Designing a nanobody against ribonuclease VapC

The starting design is a nanobody modelled against a largely helical face of the ribonuclease VapC from an Actinomycetes bacterium. All structures and effects on binding described here come from prediction, and none has been measured in a laboratory.

Target sequence: MTCVIDASLMVSYLIRDENSDLADPIVWNQATTVSHVPSLWLYEIASAFRLAELRKRITEEDTQIAMQGLKIMMVDHHHPSTESILEISRQTGLTVYDASYIALCLRDDLPLATLDKKLRSAAIELGIKVLV

Starting nanobody: QVQLQESGGGLVQAGGSLRLSCAASGRTFSIFDMGWFRQAPGTEREFVAAIRWSRGWTYYADSVKGRFTISIDKAKNTVYLQMNSLKPEDTAVYYCAARATDRDPDQPAYWGQGTQVTVSS

Folding the sequences together gives this model.
């Protein structure tokens, strides 16, 4: 099923963390479809990889392998309007970064794949299907 | 291109064990991860376990944790699923799957043809 996919969920798939057992089946189910993401998604992933390196959870070689895994995903990048992102952020109390995921879901009528409780709760309240 | 062949399925009594194998051939040094999925009649295909090829990180569905073990033999390009303490609920066709970094962008994953596991009471 095509969906909007949270960067943190993708990172849990690409490198090992405490959520990886939940992330793997979700990402494997998306292997046959295009995933949709807001424009900051790649920066969020890069930041997570770099933080993991700084904390010595992964090496630079691990990051390079994870980047290869990222390339095998079929991903479309989107720019929801700044106005819609701000409106959703005010309504939900989400950061503008998290609100961008909700804005994309509402704009394109897409379900959301996320393990973040606050983002999940906001999505459900707004009638967005959550695939967690 | 990666080709997958499962083996090791069969009939086993509840409480018993089986070991599934999946041999990969072709461009196997491009494999990012491999996994096992299962499907019983009238149900959706269910994630069982996966392993990252390079680091050997393993992942399990809650329903199999503590009973199943996934492992790899890189020299043989083979992934294994050791299934212990089998239950009738584990009865399904088990599929091997792989994701590879050199795949055609239109080909998200490679799948085997499946192997039947039947657990009798």
């Amino acid at each position: 099923m095509t969906c909007v996919i949270d960067a943190s969920l993708m990172v849990s798939y690409l490198i090992r963390d405490e959520n990886s057992d939940l992330a793997d089946p979700i990402v494997w189910n998306q292997a046959t479809t295009v995933s949709h993401v807001p424009s900051l998604w790649l920066y969020e992933i890069a930041s997570a990889f770099r933080l993991a390196e700084l904390r010595k959870r992964i090496t630079e070689e691990d990051t390079q392998i994870a980047m290869q895994g990222l390339k095998i995903m079929m991903v479309d990048h989107h720019h929801p309007s700044t106005e819609s992102i701000l409106e959703i952020s005010r309504q939900t109390g989400l950061t503008v970064y998290d609100a961008s995921y909700i804005a994309l879901c509402l704009r394109d009528d897409l379900p959301l794949a996320t393990l973040d409780k606050k983002l999940r709760s906001a999505a459900i309240e707004l009638g967005i299907k959550v695939l967690v | 291109q990666v080709q997958l062949q499962e083996s090791g399925g069969g009939l086993v009594q509840a409480g018993g064990s089986l070991r599934l194998s999946c041999a990969a051939s072709g461009r196997t040094f491009s494999i990012f991860d491999m996994g096992w999925f299962r499907q019983a009649p009238g149900t959706e295909r269910e994630f069982v376990a996966a392993i990252r090829w390079s680091r050997g990180w393993t992942y399990y569905a809650d329903s199999v944790k503590g009973r199943f073990t996934i492992s790899i033999d890189k020299a043989k390009n083979t992934v294994y699923l050791q299934m212990n303490s089998l239950k009738p609920e584990d009865t399904a066709v088990y599929y091997c799957a792989a994701r590879a970094t050199d795949r055609d962008p239109d080909q998200p994953a490679y799948w085997g043809q499946g192997t039947q596991v039947t657990v009798s009471s």

Residues are numbered sequentially along each chain, without an antibody numbering scheme. All three binding loops, CDR1 to CDR3, touch the target. The binder's Phe32 lies against target Tyr13, Ile65, Gly69 and Ile72, while its Asp33, Phe37, Ala97 and Arg99 surround target Trp28. CDR2 and the adjoining framework reach the target's acidic Asp21, Asp24 and Asp62.

Round 1 mutates aspartate 33 to glutamate in CDR1 and threonine 101 to isoleucine in CDR3. The pair comes out ahead in the prediction. Glu33 keeps the hydrogen bond to target Tyr13 and adds one to Trp28, plausibly through its longer reach, though it remains near the like-charged Asp24. Ile101 still touches target Gln68 but leaves Ile72, and binder Arg103 loses its hydrogen bond to the Ile72 backbone. Neither mutation can be credited alone, and both are carried forward.

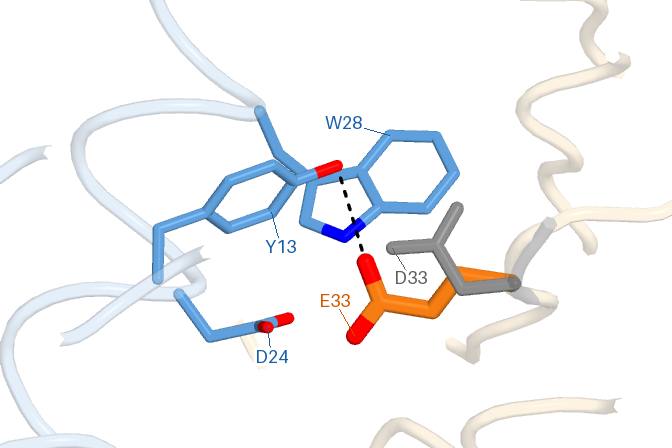
Aspartate 33 to glutamate beside target Tyr13, Asp24 and Trp28, with the old side chain gray, the new one orange and target residues blue. These views use one predicted model apiece and draw its polar contacts as dashes; the text counts only contacts that most of the models share.

Round 2 changes alanine 98 to tryptophan, arginine 99 to tyrosine and isoleucine 101 to tyrosine, all in CDR3. By the model, this variant is far less likely to bind than the best design so far. It cannot be placed reliably on the target. The original residues lay by target Trp28, Ile72 and Gln68, and three aromatic side chains may overcrowd that space.

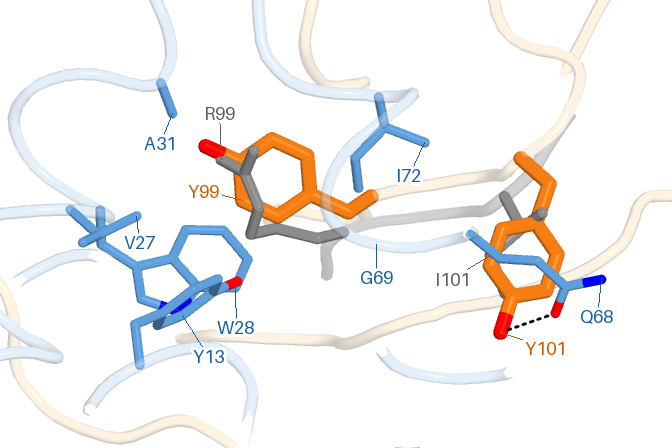
Arginine 99 and isoleucine 101 to tyrosine, with target Tyr13, Trp28, Gln68 and Ile72.

Round 3 mutates phenylalanine 32 to tyrosine and tyrosine 59 to histidine, at the edge of CDR2. Together they are predicted to be neutral and are not kept. Tyr32 covers the same target patch as phenylalanine, suggesting that the ring is what matters. His59 stays on target Asp24 and trades Arg16 and Ser20 for Asp21.

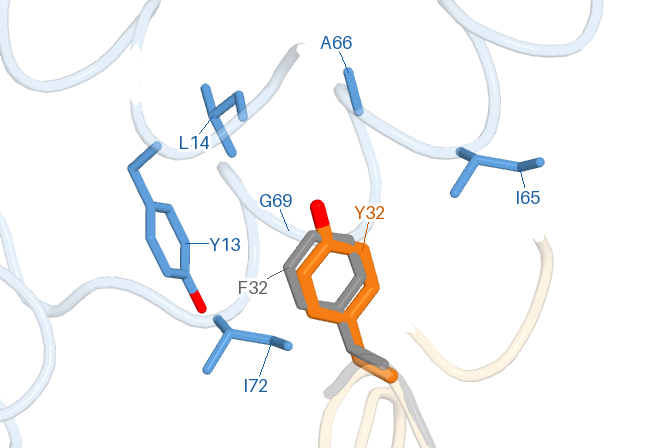
Phenylalanine 32 to tyrosine among target Tyr13, Ile65, Gly69 and Ile72.

Round 4 combines serine 54 to isoleucine in CDR2 with alanine 100 to threonine and proline 105 to arginine in CDR3. The variant comes out behind in the prediction. Position 54 still rests on target Ile65, position 100 only grazes Ile72, and position 105 makes no lasting contact. These contacts do not explain the setback, although removing proline may loosen the loop.

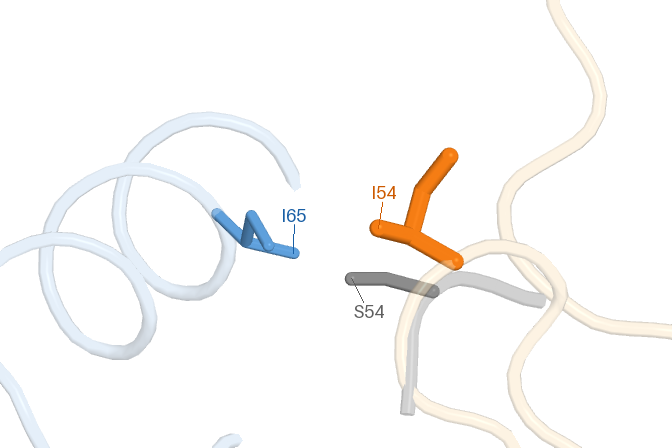
Serine 54 to isoleucine next to target Ile65.

Round 5 changes serine 54 to phenylalanine and threonine 58 to serine in CDR2, which is predicted to be deleterious. Phe54 finds no partner beyond target Ile65, and Ser58 preserves the backbone hydrogen bond to target Arg16. The cause is unclear, but enlarging position 54 again brings it no new contact.

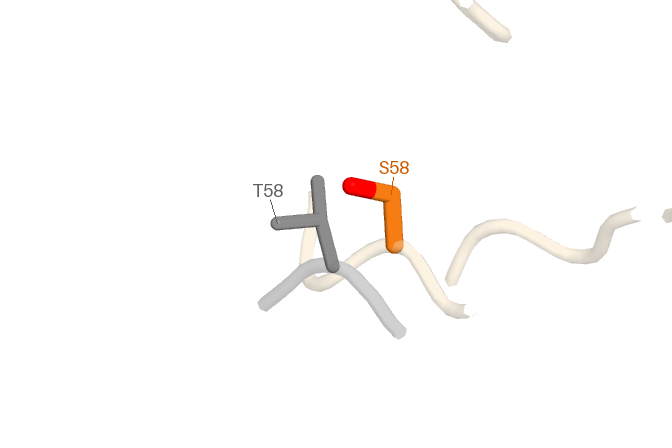
Threonine 58 to serine, with no target residue close enough to be drawn.

Round 6 mutates arginine 99 to isoleucine. The model makes this design less likely to bind. Ile99 retains the packing against target Trp28 and Ile72 but cannot hydrogen-bond to Tyr13. Elsewhere, binder Tyr60 loses its backbone hydrogen bond to target Asp21, while binder Arg103 regains its hold on Ile72.

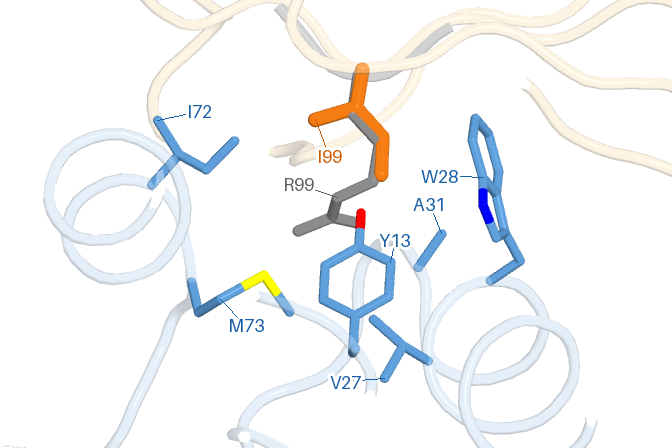
Arginine 99 to isoleucine near target Tyr13, Trp28 and Ile72.

Round 7 mutates tyrosine 59 to lysine, and the prediction is essentially unchanged. Lys59 forms a salt bridge with target Asp24 and a hydrogen bond to the Tyr13 backbone, but no longer lies against Arg16. The favorable charge may only repay the loss of the ring's packing. Tyrosine stays.

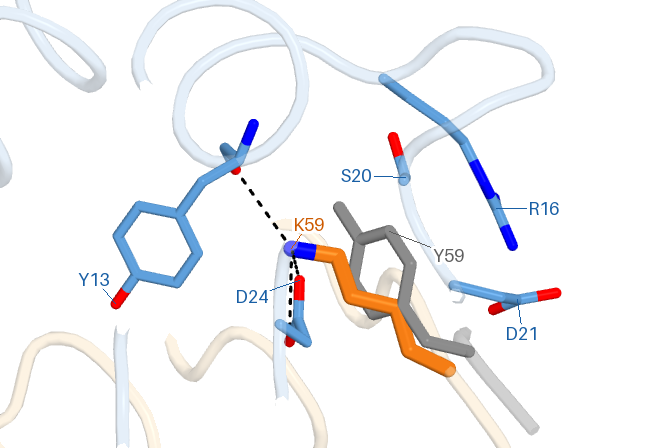
Tyrosine 59 to lysine with target Tyr13, Arg16, Ser20 and Asp24.

Round 8 brings together tyrosine 59 to histidine and, in CDR3, alanine 97 to glutamine and proline 108 to valine. It falls behind in the prediction. His59 hydrogen-bonds to target Asp21, but binder Tyr60 loses its own bond there. Gln97 remains on target Trp28, and Val108 moves from Ala31 and Met74 to Ile72. Since His59 was part of a neutral pair earlier, the CDR3 mutations are the likelier cause.

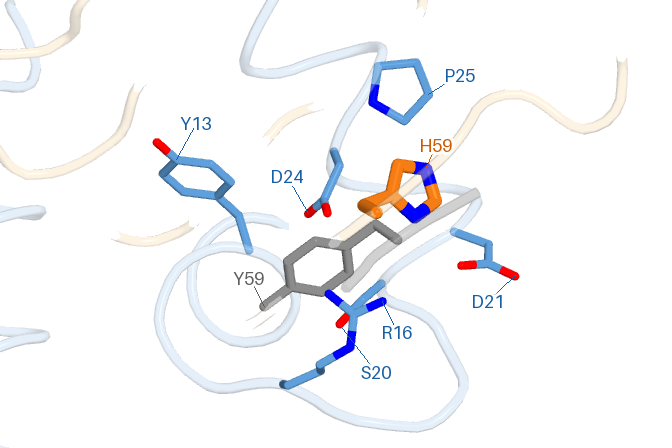
Tyrosine 59 to histidine near target Arg16, Ser20, Asp21 and Asp24.

Round 9 changes tyrosine 59 to aspartate, a mutation predicted to be deleterious. Asp59 sits against target Asp21 and Asp24, and the backbone hydrogen bonds from binder Thr58 and Tyr60 disappear. Because lysine was tolerated here, repulsion between negative charges is a reasonable explanation.

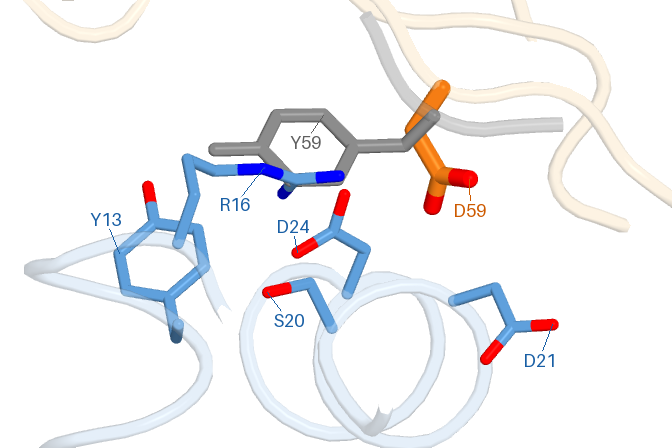
Tyrosine 59 to aspartate with target Arg16, Asp21 and Asp24.

Round 10 mutates arginine 99 to leucine. This is predicted to be beneficial, and Leu99 joins the best design so far. It packs against target Trp28 and Ile72 and gives up the Tyr13 hydrogen bond, while binder Ile101 gains contact with target Lys71. Isoleucine had the same partners and fared worse, so neither hydrophobicity nor the lost bond accounts for both results. Leucine branches farther from the backbone and may fit the site better.

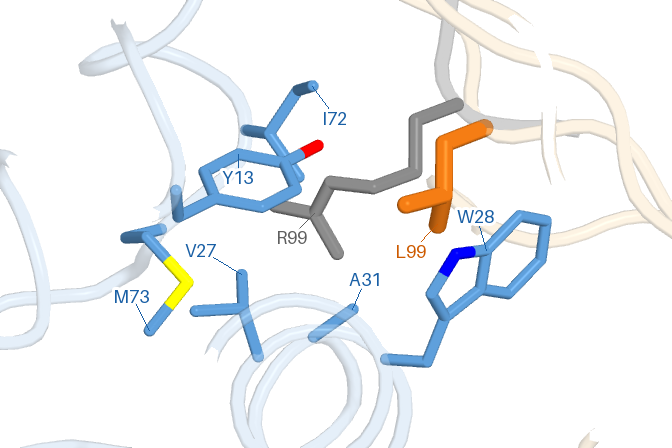
Arginine 99 to leucine near target Tyr13, Trp28 and Ile72.

Round 11 changes phenylalanine 32 to glycine, tyrosine 59 to threonine and alanine 97 to proline. The result is far behind in the prediction, and the nanobody shifts on the target. Thr59 hydrogen-bonds to target Asp24 and Pro97 still meets Trp28, but Gly32 loses the whole patch that phenylalanine covered. That loss is a likely contributor, though it is not tested alone.

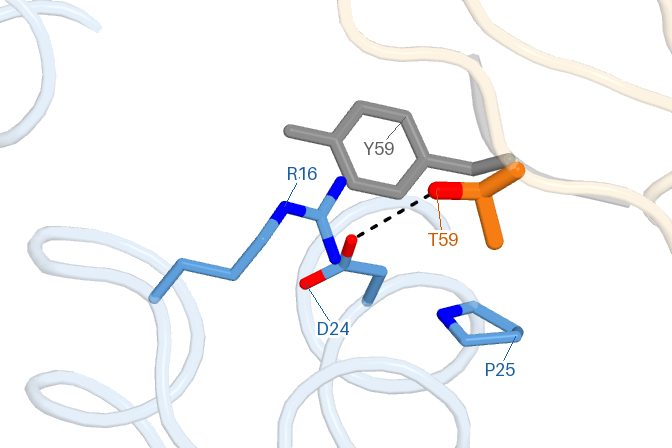
Tyrosine 59 to threonine with target Arg16, Asp24 and Pro25, the old binder laid onto the new pose.

Round 12 mutates glycine 35 to tyrosine in CDR1, serine 54 to isoleucine and threonine 58 to serine. By the model, binding becomes far less likely. No dependable arrangement of the complex emerges. Both CDR2 mutations appeared earlier in variants that still docked, which casts suspicion on Tyr35. Glycine lies just short of target Trp28, where a ring may not fit.

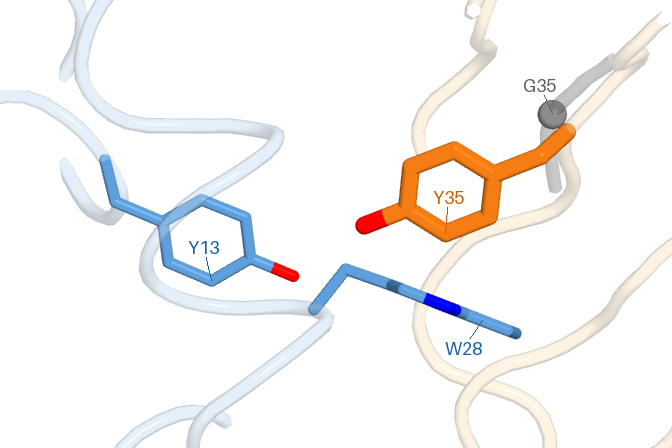
Glycine 35 to tyrosine with target Tyr13 and Trp28.

Round 13 changes serine 30 to asparagine in CDR1, arginine 55 to leucine in CDR2 and alanine 109 to leucine in CDR3. The combination comes out ahead in the prediction, and all three are kept. Leu55 exchanges a salt bridge with target Asp62 for packing against Asp62 and Ile65, as binder Phe32 leaves Ile65. Leu109 rests on target Trp28 and Thr32, where alanine only brushed Thr32. Position 30 stays out of steady contact, so the added nonpolar packing is the likeliest source of the gain.

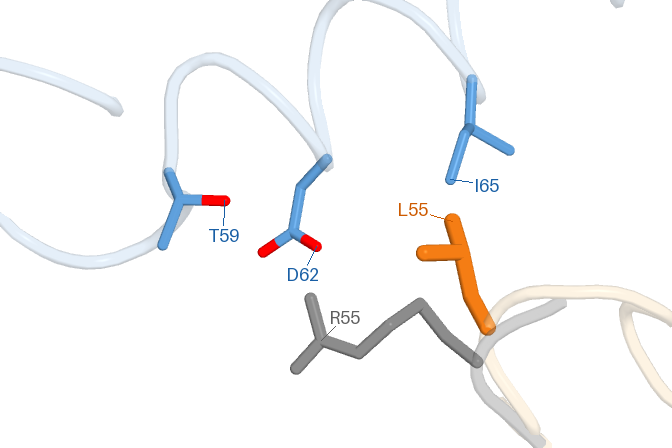
Arginine 55 to leucine beside target Thr59, Asp62 and Ile65.

Round 14 mutates phenylalanine 32 to alanine, arginine 52 to asparagine in CDR2 and tyrosine 59 to asparagine. The set is predicted to be strongly deleterious. Ala32 touches only target Ile72, and Asn52 loses arginine's hydrogen bonds to the backbone of target Tyr13 and Leu14. Binder Glu33 also loses its bond to Trp28. New hydrogen bonds from Asn59 to target Arg16 and Asp24 apparently cannot compensate.

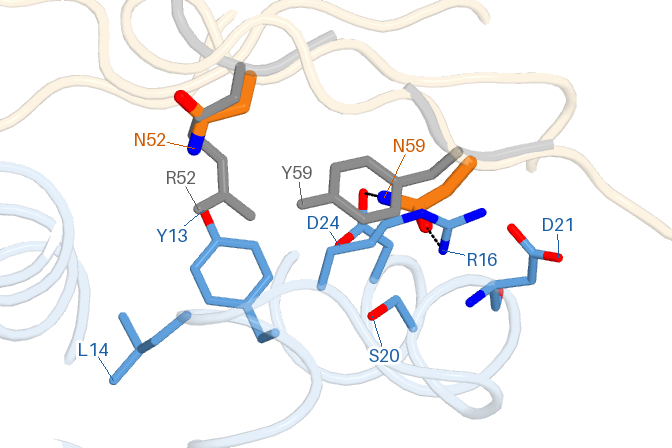
Tyrosine 59 and arginine 52 to asparagine, with target Tyr13, Leu14, Arg16 and Asp24.

Round 15 changes glycine 35 to isoleucine and threonine 58 to asparagine, and lands far behind in the prediction. Ile35 now presses on target Trp28, while Asn58 loses threonine's faint contact with Arg16 and Asp21. Binder Phe47 moves from target Pro25 to Trp28. As with tyrosine, bulk at position 35 may disturb the fit, though neither replacement is tested alone.

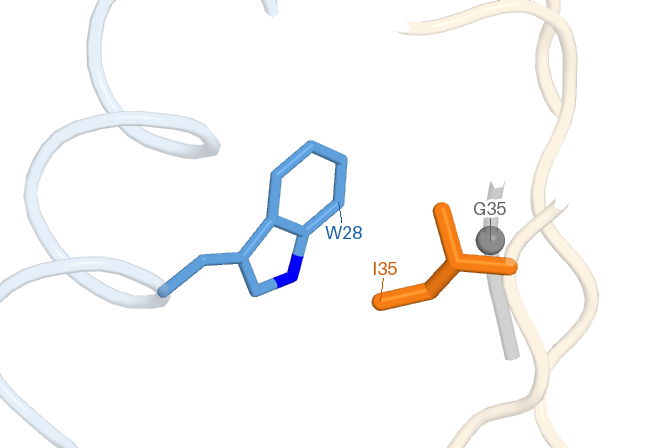
Glycine 35 to isoleucine beside target Trp28.

The best design overall is that of round 13, carrying Asn30, Glu33, Leu55, Leu99, Ile101 and Leu109. It comes out far ahead of the start in the prediction, with a confidently modelled interface.

Final nanobody: QVQLQESGGGLVQAGGSLRLSCAASGRTFNIFEMGWFRQAPGTEREFVAAIRWSLGWTYYADSVKGRFTISIDKAKNTVYLQMNSLKPEDTAVYYCAALAIDRDPDQPLYWGQGTQVTVSS

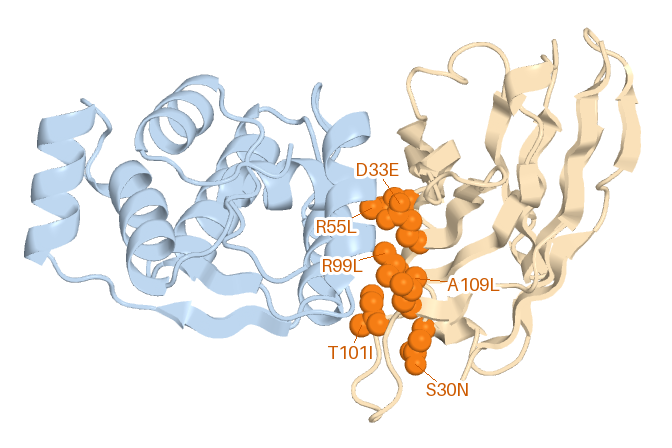
The whole final complex, with the target pale blue, the binder pale orange and side chains that differ from the start as orange spheres.

On this target, the predictions favor close, mostly nonpolar packing around Trp28 and along the helix bearing Ile65 and Ile72. In the binder, that means an aromatic ring at 32 and leucine rather than isoleucine at 99, with leucines at 55 and 109 supported as part of a group. Glutamate at 33 and arginine at 52 supply hydrogen bonds around target Tyr13, Leu14 and Trp28. Binder position 59 accepts tyrosine or lysine, but aspartate is disfavored beside target Asp21 and Asp24. Judging from combined mutations, the predictions also argue against shrinking binder residues 32 or 52, enlarging Gly35 or Ser54, and crowding CDR3 with aromatic rings.